The starting design was a 64-residue minibinder of three helices, set against a YchJ-like middle NTF2-like domain-containing protein from Gammaproteobacteria. Every structure here, and every effect on binding, was computed rather than measured.

The target: MTDSPCPCGSAKPLDQCCGLYLSGKTYPKTAESLMRSRYSAYVLGNLPYLRLTWHPDTRPELDMDDLNTQWTRLEIVRSKQGLKRSVVEFRAWFQDGDMERALHEISLFKLYKKRWVYVEPLAEWP

The starting binder: MSDEERLKKYFNILKEYVLPVFPYQAGIKRAKKKYKNDKEKLKEIYKKYLKILEKHYEEYVEAQ

The predicted pose of the binder on its target:
């Protein structure tokens, strides 16, 4: 189970990829690695990790009903890594009946208390 | 139609395509509370989310 492929699509086992972040052994060093770990958290229904990695000013009230999406794969389109502010554009694919659709988002990440956190979507690539 | 009514319409449509819109709804809810006395800031935030939701609408409804 821990040697299953990581949901993020890296082709590494989960316990050698996002599992390191989900377990709290270490924290993602970049916004892209944080995005991959948050995607894996959505796949696995890891609500505590999603809360931990969400900027408190923008974090929604989450419950298990919000985690019903059948995610199928993650595609990182591009990223811009800054010192305190980073941006990742991605497509997170999900199943809608017989159709596969993508959540296509440009996401803002910030350094908060020395850890990268998700903040909010952006309307356009900066 | 007001920006707020347009946002609600997009949420209803996009939910039918199983898009997980809860973070966008939460962002708007928080902005309404935080900026209840700053109509220009709230209008700016509504327009940001409208642009985001309109892009999803185009990708889901109009793309074929």
């Amino acid at each position: 189970m821990t040697d299953s492929p990581c949901p993020c699509g890296s082709a590494k086992p989960l316990d050698q990829c996002c599992g390191l972040y989900l377990s709290g052994k270490t924290y993602p060093k970049t916004a892209e690695s944080l995005m991959r770990s948050r995607y894996s958290a959505y796949v696995l229904g890891n609500l505590p990790y999603l809360r931990l990695t969400w900027h408190p000013d923008t974090r929604p009230e989450l419950d298990m009903d919000d985690l019903n999406t059948q995610w199928t794969r993650l595609e990182i389109v591009r990223s811009k890594q800054g010192l305190k502010r980073s941006v990742v554009e991605f497509r997170a694919w999900f199943q809608d009946g017989d159709m596969e659709r993508a959540l296509h988002e440009i996401s803002l990440f910030k350094l908060y208390k020395k850890r990268w956190v998700y903040v909010e979507p952006l309307a356009e690539w900066p | 139609m007001s920006d707020e009514e347009r946002l609600k319409k997009y949420f209803n449509i996009l939910k039918e395509y199983v898009l997980p819109v809860f973070p966008y709804q939460a962002g708007i809810k928080r902005a309404k509370k935080k900026y209840k006395n700053d109509k220009e800031k709230l209008k700016e935030i509504y327009k940001k989310y409208l642009k985001i939701l309109e892009k999803h609408y185009e990708e889901y409804v109009e793309a074929q």

The loop after the binder's first helix laid Val18, Leu19 and Pro20 against the target's Asp96, Phe94, Leu103 and Trp71. The second helix ran along the target from Asp57 to Asp66, and its Tyr24 made a hydrogen bond to the target's Glu105. The third helix covered two target stretches, one around Pro121 and one around His104.

Each candidate carried one swap and was compared with the best design so far, which we will call the template.

## Tyrosine at position 20

The first candidate put tyrosine in place of Pro20, a loop residue that rested on the target's Trp71. It would seem that this left predicted affinity far lower. The binder could no longer be placed reliably, so there were no new contacts to read. Perhaps the large ring did not fit.

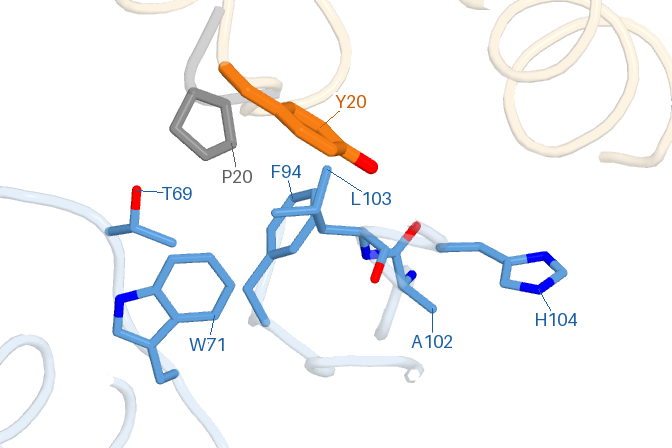
Tyrosine (orange) in place of Pro20 (gray), laid onto the template's pose, with target residues including Trp71, Phe94 and Leu103 in blue. Here and below, any dashes link polar atoms that lie close in one sampled model; a bond that most other predictions lack is treated as absent in the text.

## Glycine at position 26

Next came glycine in place of Ala26, whose methyl group reached from the second helix to the target's Pro60. Modelled with the target, this variant was seemingly no different as a binder, and alanine stayed. Glycine only grazed that proline, which suggests the small contact mattered little.

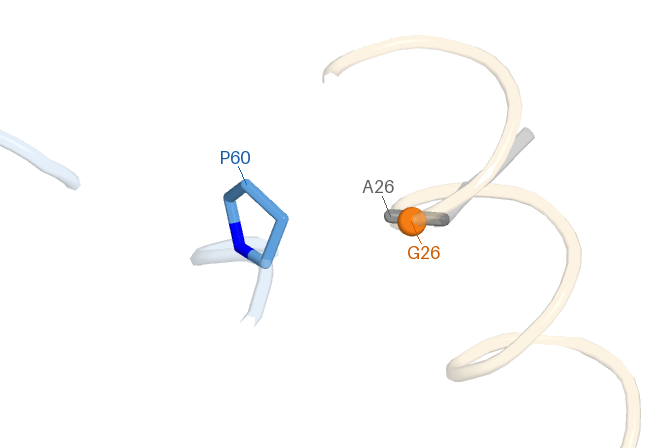
Glycine in place of Ala26, beside the target's Pro60.

## Tyrosine at position 22

In the same helix, tyrosine went in place of Phe22, which lay against the target's Leu62 and Asp66. The swap was predicted to compromise affinity severely and was dropped. Tyrosine kept both contacts and even added a hydrogen bond to the backbone of the target's Asp66, though the binder's Tyr17 left the target's Arg101. These changes do not readily explain so large a loss.

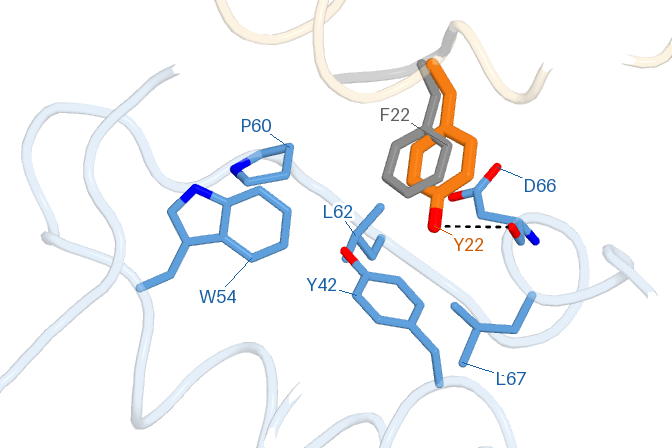
Tyrosine in place of Phe22, near the target's Leu62 and Asp66.

## Phenylalanine at position 23

One step along, phenylalanine went in place of Pro23, which only brushed the target's Trp54. This appeared to leave computed affinity lower, so the template stood. The ring pressed on the target's Trp54 and Leu103, while the binder's Tyr17 lost the target's Arg101. Making room for a rigid ring may have cost more than the new contacts repaid.

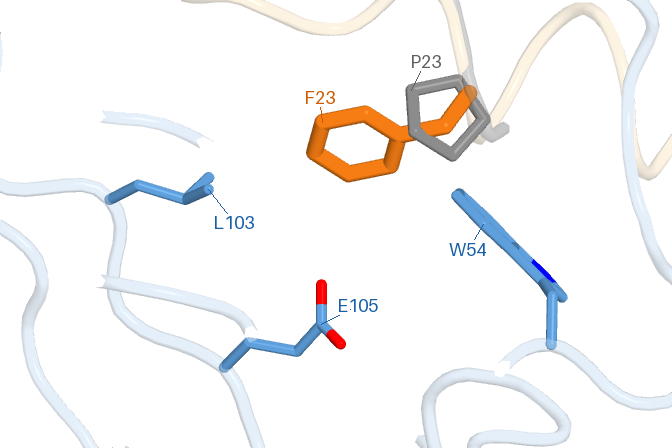
Phenylalanine in place of Pro23, with the target's Trp54, Leu103 and Glu105.

## Lysine at position 30

Then came lysine in place of Arg30. From the second helix, the arginine touched the target's Asp57 and Thr58 and hydrogen-bonded to the backbone of that aspartate. The modelled variant was seemingly a far stronger binder, and it became the template. Lysine still touched the target's Thr58, but now bonded to the backbone of its Pro56 and Arg59. A compact ammonium group probably suited this loop's carbonyl oxygens better than arginine's broad, flat tip.

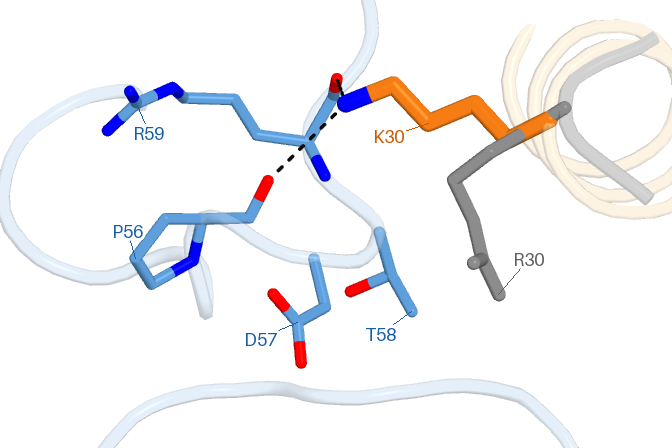
Lysine in place of Arg30, beside the target loop from Pro56 to Arg59.

## Alanine at position 20

With Lys30 carried forward, alanine went in place of Pro20, which now met both Trp71 and Phe94 of the target. The mutation cut predicted affinity sharply, and proline stayed. No dependable bound arrangement emerged. Alanine offers less nonpolar surface and a freer backbone, and either might have unsettled the loop.

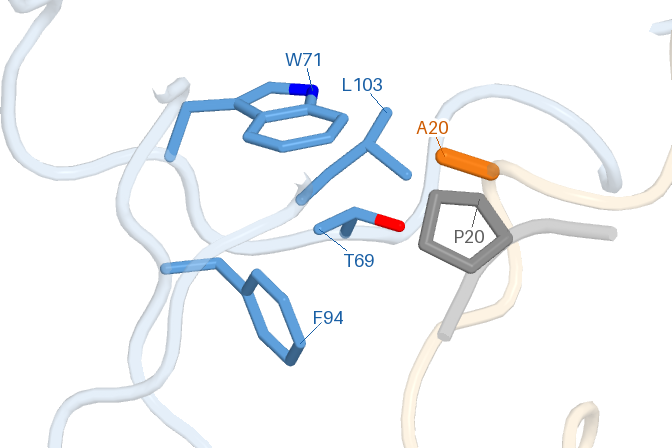
Alanine in place of Pro20, with the target's Thr69, Trp71, Phe94 and Leu103.

## Leucine at position 23

The next candidate had leucine in place of Pro23, which in this template leaned on the target's Trp54. It would seem that the swap left predicted affinity higher, and Leu23 joined Lys30 in the template. Leucine reached the target's Tyr42, and the binder's Val18, Tyr24 and Lys48 picked up the target's Phe94, Leu103 and Ala123, respectively. A flexible hydrophobic side chain may have settled in where phenylalanine's ring fitted awkwardly.

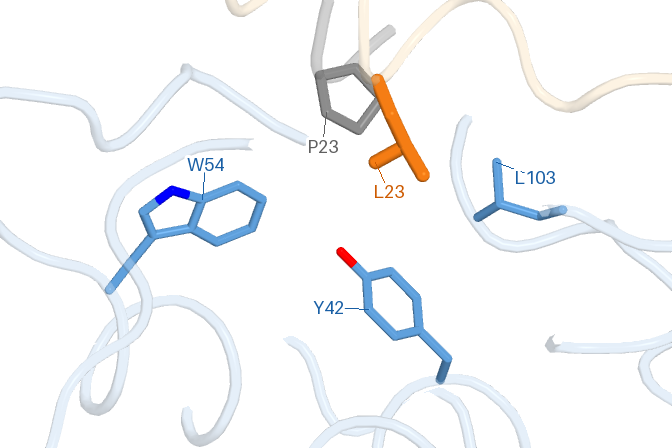
Leucine in place of Pro23, with the target's Tyr42, Trp54 and Leu103.

## Leucine at position 55

Over on the third helix, leucine went in place of Lys55, which lay against the target's His104. In the modelled complex it seemed to bind about as well, and the template was unchanged. Leucine only skimmed the target's Ala123, while the binder's His56 moved against the target's His104, perhaps making up for the lost contact.

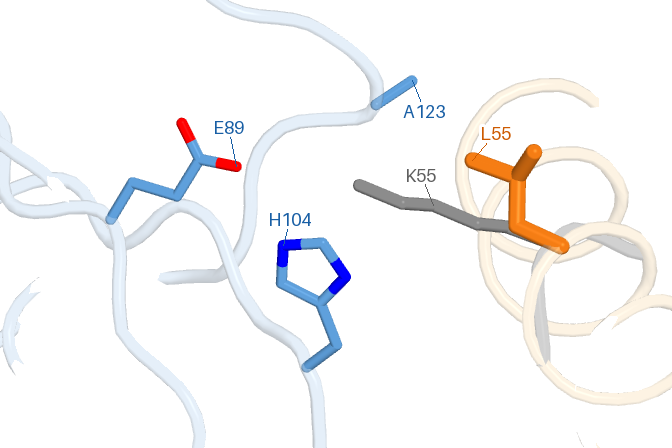
Leucine in place of Lys55, near the target's Glu89, His104 and Ala123.

## Leucine at position 20

Back in the loop, leucine went in place of Pro20, the neighbour of the target's Trp71 and Phe94. This mutation was predicted to spare affinity, but was not adopted. Leucine met the target's Leu103 instead, and the target's Phe94 traded the binder's Val18 and Leu19 for Tyr17. So proline's ring was apparently dispensable if a medium-sized aliphatic group took its place.

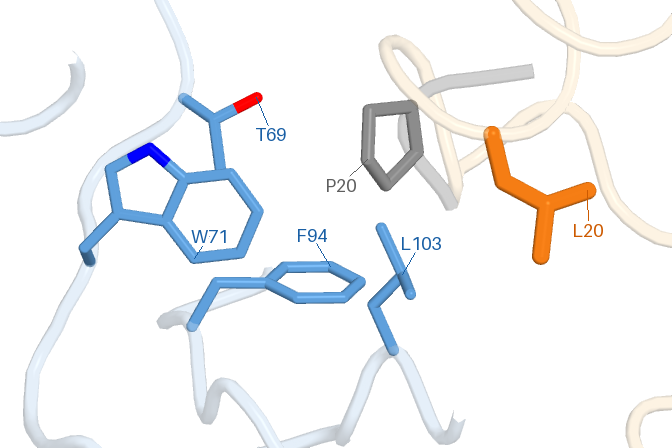
Leucine in place of Pro20, near the target's Trp71, Phe94 and Leu103.

## Glutamate at position 30

Glutamate in place of Lys30 reversed the charge of a residue that touched the target's Thr58 and Arg59 and bonded to the latter's backbone. Computed affinity appeared to end up much lower, and lysine stayed. Glutamate lay against the target's Arg59 and Pro60 without that hydrogen bond. A carboxylate cannot donate one to a carbonyl, and the target's nearby Asp57 may also have repelled it.

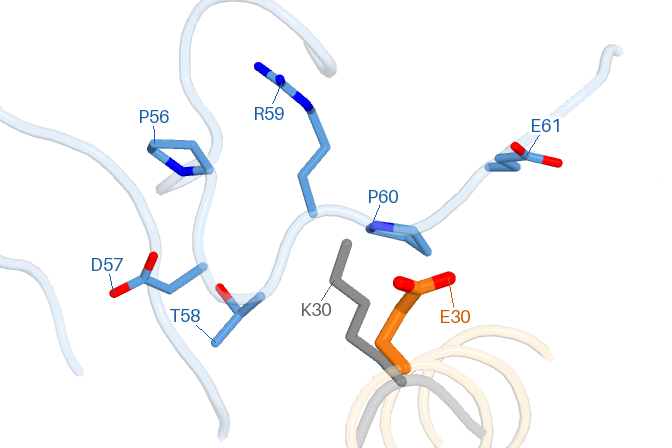
Glutamate in place of Lys30, beside the target's Pro56 through Glu61.

## Valine at position 48

Next was valine in place of Lys48. This third-helix lysine formed a salt bridge with the target's Glu120, bonded to the backbone of its Pro121, and touched that proline and its Ala123. The variant was seemingly no different as a binder when modelled, so lysine remained. Valine gave up both polar links and rested on the target's Leu122 and Ala123. Nonpolar contact may have compensated, or the links may have been worth little in water.

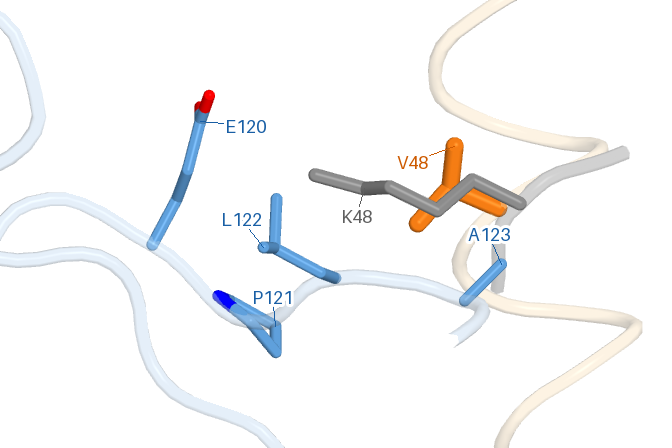
Valine in place of Lys48, beside the target's Glu120 through Ala123.

## Alanine at position 20, alongside Leu23

Alanine in place of Pro20 came up again, now in the template carrying Leu23, where proline still sat on the target's Trp71 and Phe94. The swap heavily compromised predicted affinity and was discarded. Once more the binder's placement was uncertain. Since leucine had been tolerated at position 20, too little side chain seems a likelier cause than lost rigidity alone.

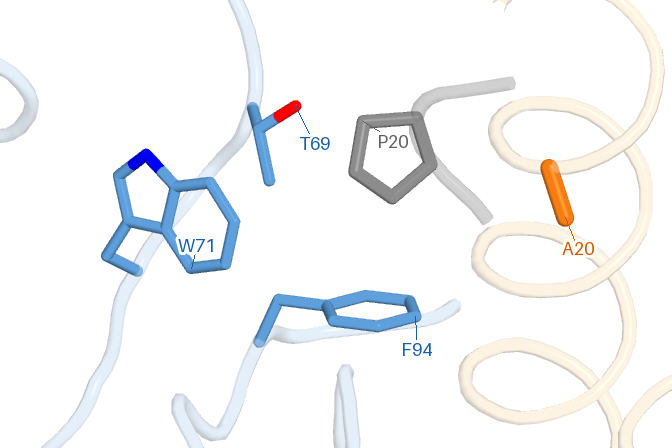
Alanine in place of Pro20, laid onto the template's pose, with the target's Thr69, Trp71 and Phe94.

## Tyrosine at position 55

Tyrosine then went in place of Lys55, the third-helix residue lying on the target's His104. It would seem that this left expected affinity about where it was, and the template held. Tyrosine both touched that histidine and hydrogen-bonded to it, while contacts elsewhere shifted. With three quite different side chains faring alike, the position probably contributed little.

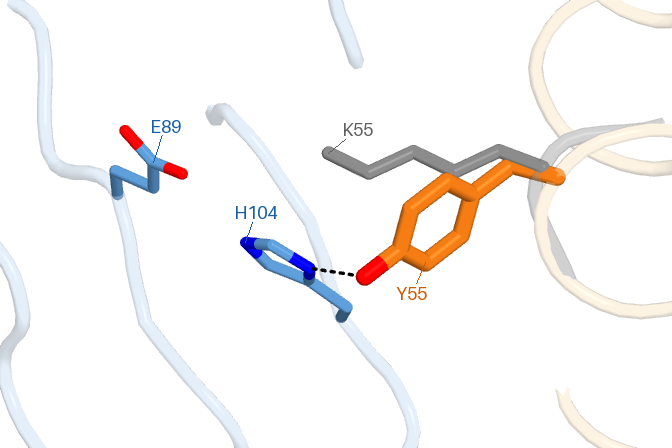
Tyrosine in place of Lys55, with the target's Glu89 and His104.

## Arginine at position 51

One helical turn earlier, arginine went in place of Lys51, which touched the target's Ala123. Modelled in the complex, this variant seemed neither stronger nor weaker and was not kept. Arginine held that contact, and both it and the binder's Lys55 formed salt bridges with the target's Glu124. Such pairs may barely repay the cost of drawing charges away from water.

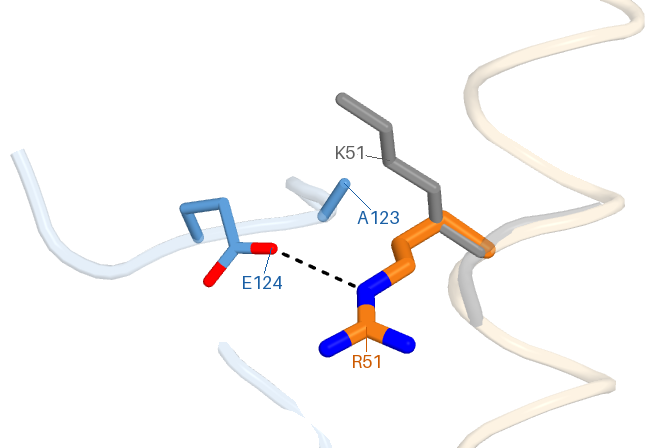
Arginine in place of Lys51, with the target's Ala123 and Glu124.

## Phenylalanine at position 30

Another candidate put phenylalanine in place of Lys30, the second helix's link to the backbone of the target's Arg59. The mutation was computed to weaken binding greatly, so lysine stayed. The ring lay along the target's Asp57, Thr58 and Arg59 but made no hydrogen bond, and the binder's His56 lost its bond to the backbone of the target's His104. Simply covering this target loop was apparently no substitute for a well-placed donor.

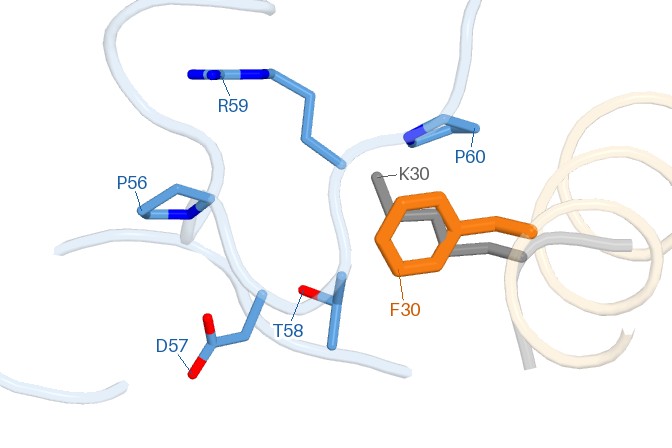
Phenylalanine in place of Lys30, beside the target's Pro56 through Pro60.

## Tyrosine at position 59

Late in the third helix, tyrosine went in place of Glu59, which hydrogen-bonded to the target's His104. Predicted affinity appeared to stay much the same, and the swap was not carried forward. Tyrosine found no lasting contact with the target, which suggests the original bond was expendable.

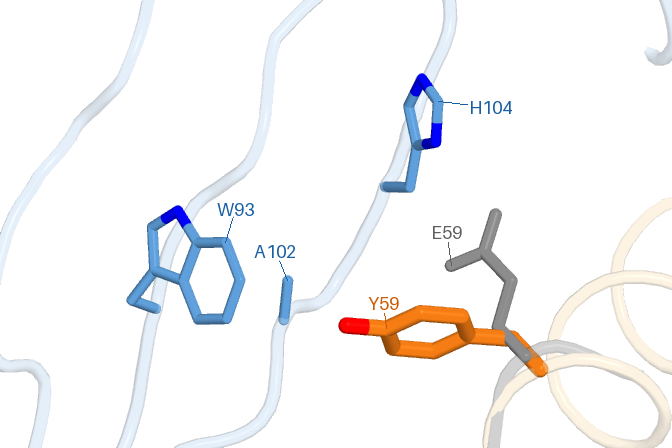
Tyrosine in place of Glu59, near the target's Trp93, Ala102 and His104.

## Aspartate at position 60

Next door, aspartate went in place of Tyr60, which lay across the target's Phe94, Arg101 and Ala102 and bonded to that alanine's backbone. The modelled variant was seemingly a much weaker binder, and tyrosine remained. Aspartate made only a hydrogen bond from its own backbone to the target's Arg101. Losing the ring's broad contact was the likely cause.

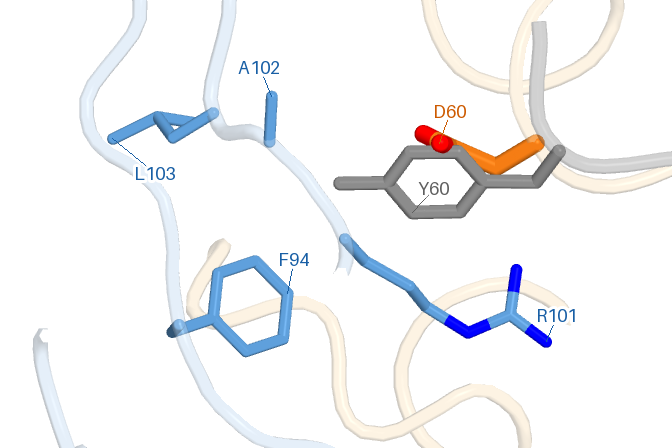
Aspartate in place of Tyr60, with the target's Phe94, Arg101, Ala102 and Leu103.

## Leucine at position 34

On the second helix, leucine went in place of Lys34, which formed a salt bridge with the target's Asp57. The mutation was predicted to compromise affinity badly and was set aside. Leucine scarcely reached that aspartate, and the binder's Leu19, Lys48 and His56 each lost a contact. This charge pair may have helped to seat the whole binder.

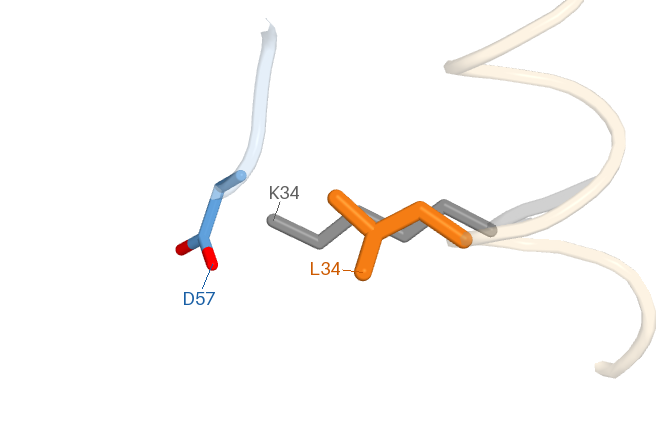
Leucine in place of Lys34, beside the target's Asp57.

## What the predictions favored

The best design carried two swaps, lysine in place of Arg30 and leucine in place of Pro23. It was predicted to bind far better than the starting design, and its interface was modelled with confidence.

Its sequence: MSDEERLKKYFNILKEYVLPVFLYQAGIKKAKKKYKNDKEKLKEIYKKYLKILEKHYEEYVEAQ

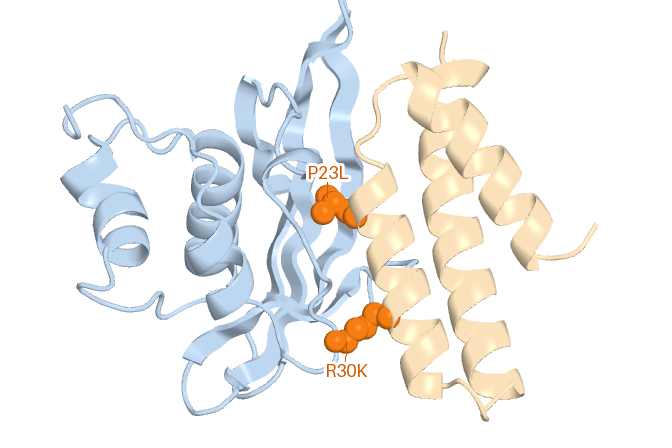
The final complex, with the target in pale blue, the binder in pale orange, and the binder's Leu23 and Lys30 as orange spheres.

So what did this target want? Along its loop from Pro56 to Arg59, the predictions favored two binder lysines: one at position 30 to hydrogen-bond to the backbone, and one at 34 to pair with the target's Asp57. Around the target's Trp71, Phe94 and Leu103, they favored a medium-sized nonpolar residue, proline or leucine, at binder position 20. They also preferred leucine at 23 against the target's Tyr42, phenylalanine at 22 against its Leu62, and tyrosine at 60 across its Phe94, Arg101 and Ala102.

The predictions argued against alanine or tyrosine at binder position 20, tyrosine at 22, phenylalanine at 23, leucine at 34 and aspartate at 60. At 30, glutamate, phenylalanine and even arginine fell well short of lysine. Binder positions 26, 48, 51, 55 and 59 tolerated the swaps tried, and extra polar links from 51 or 55 brought no clear predicted gain.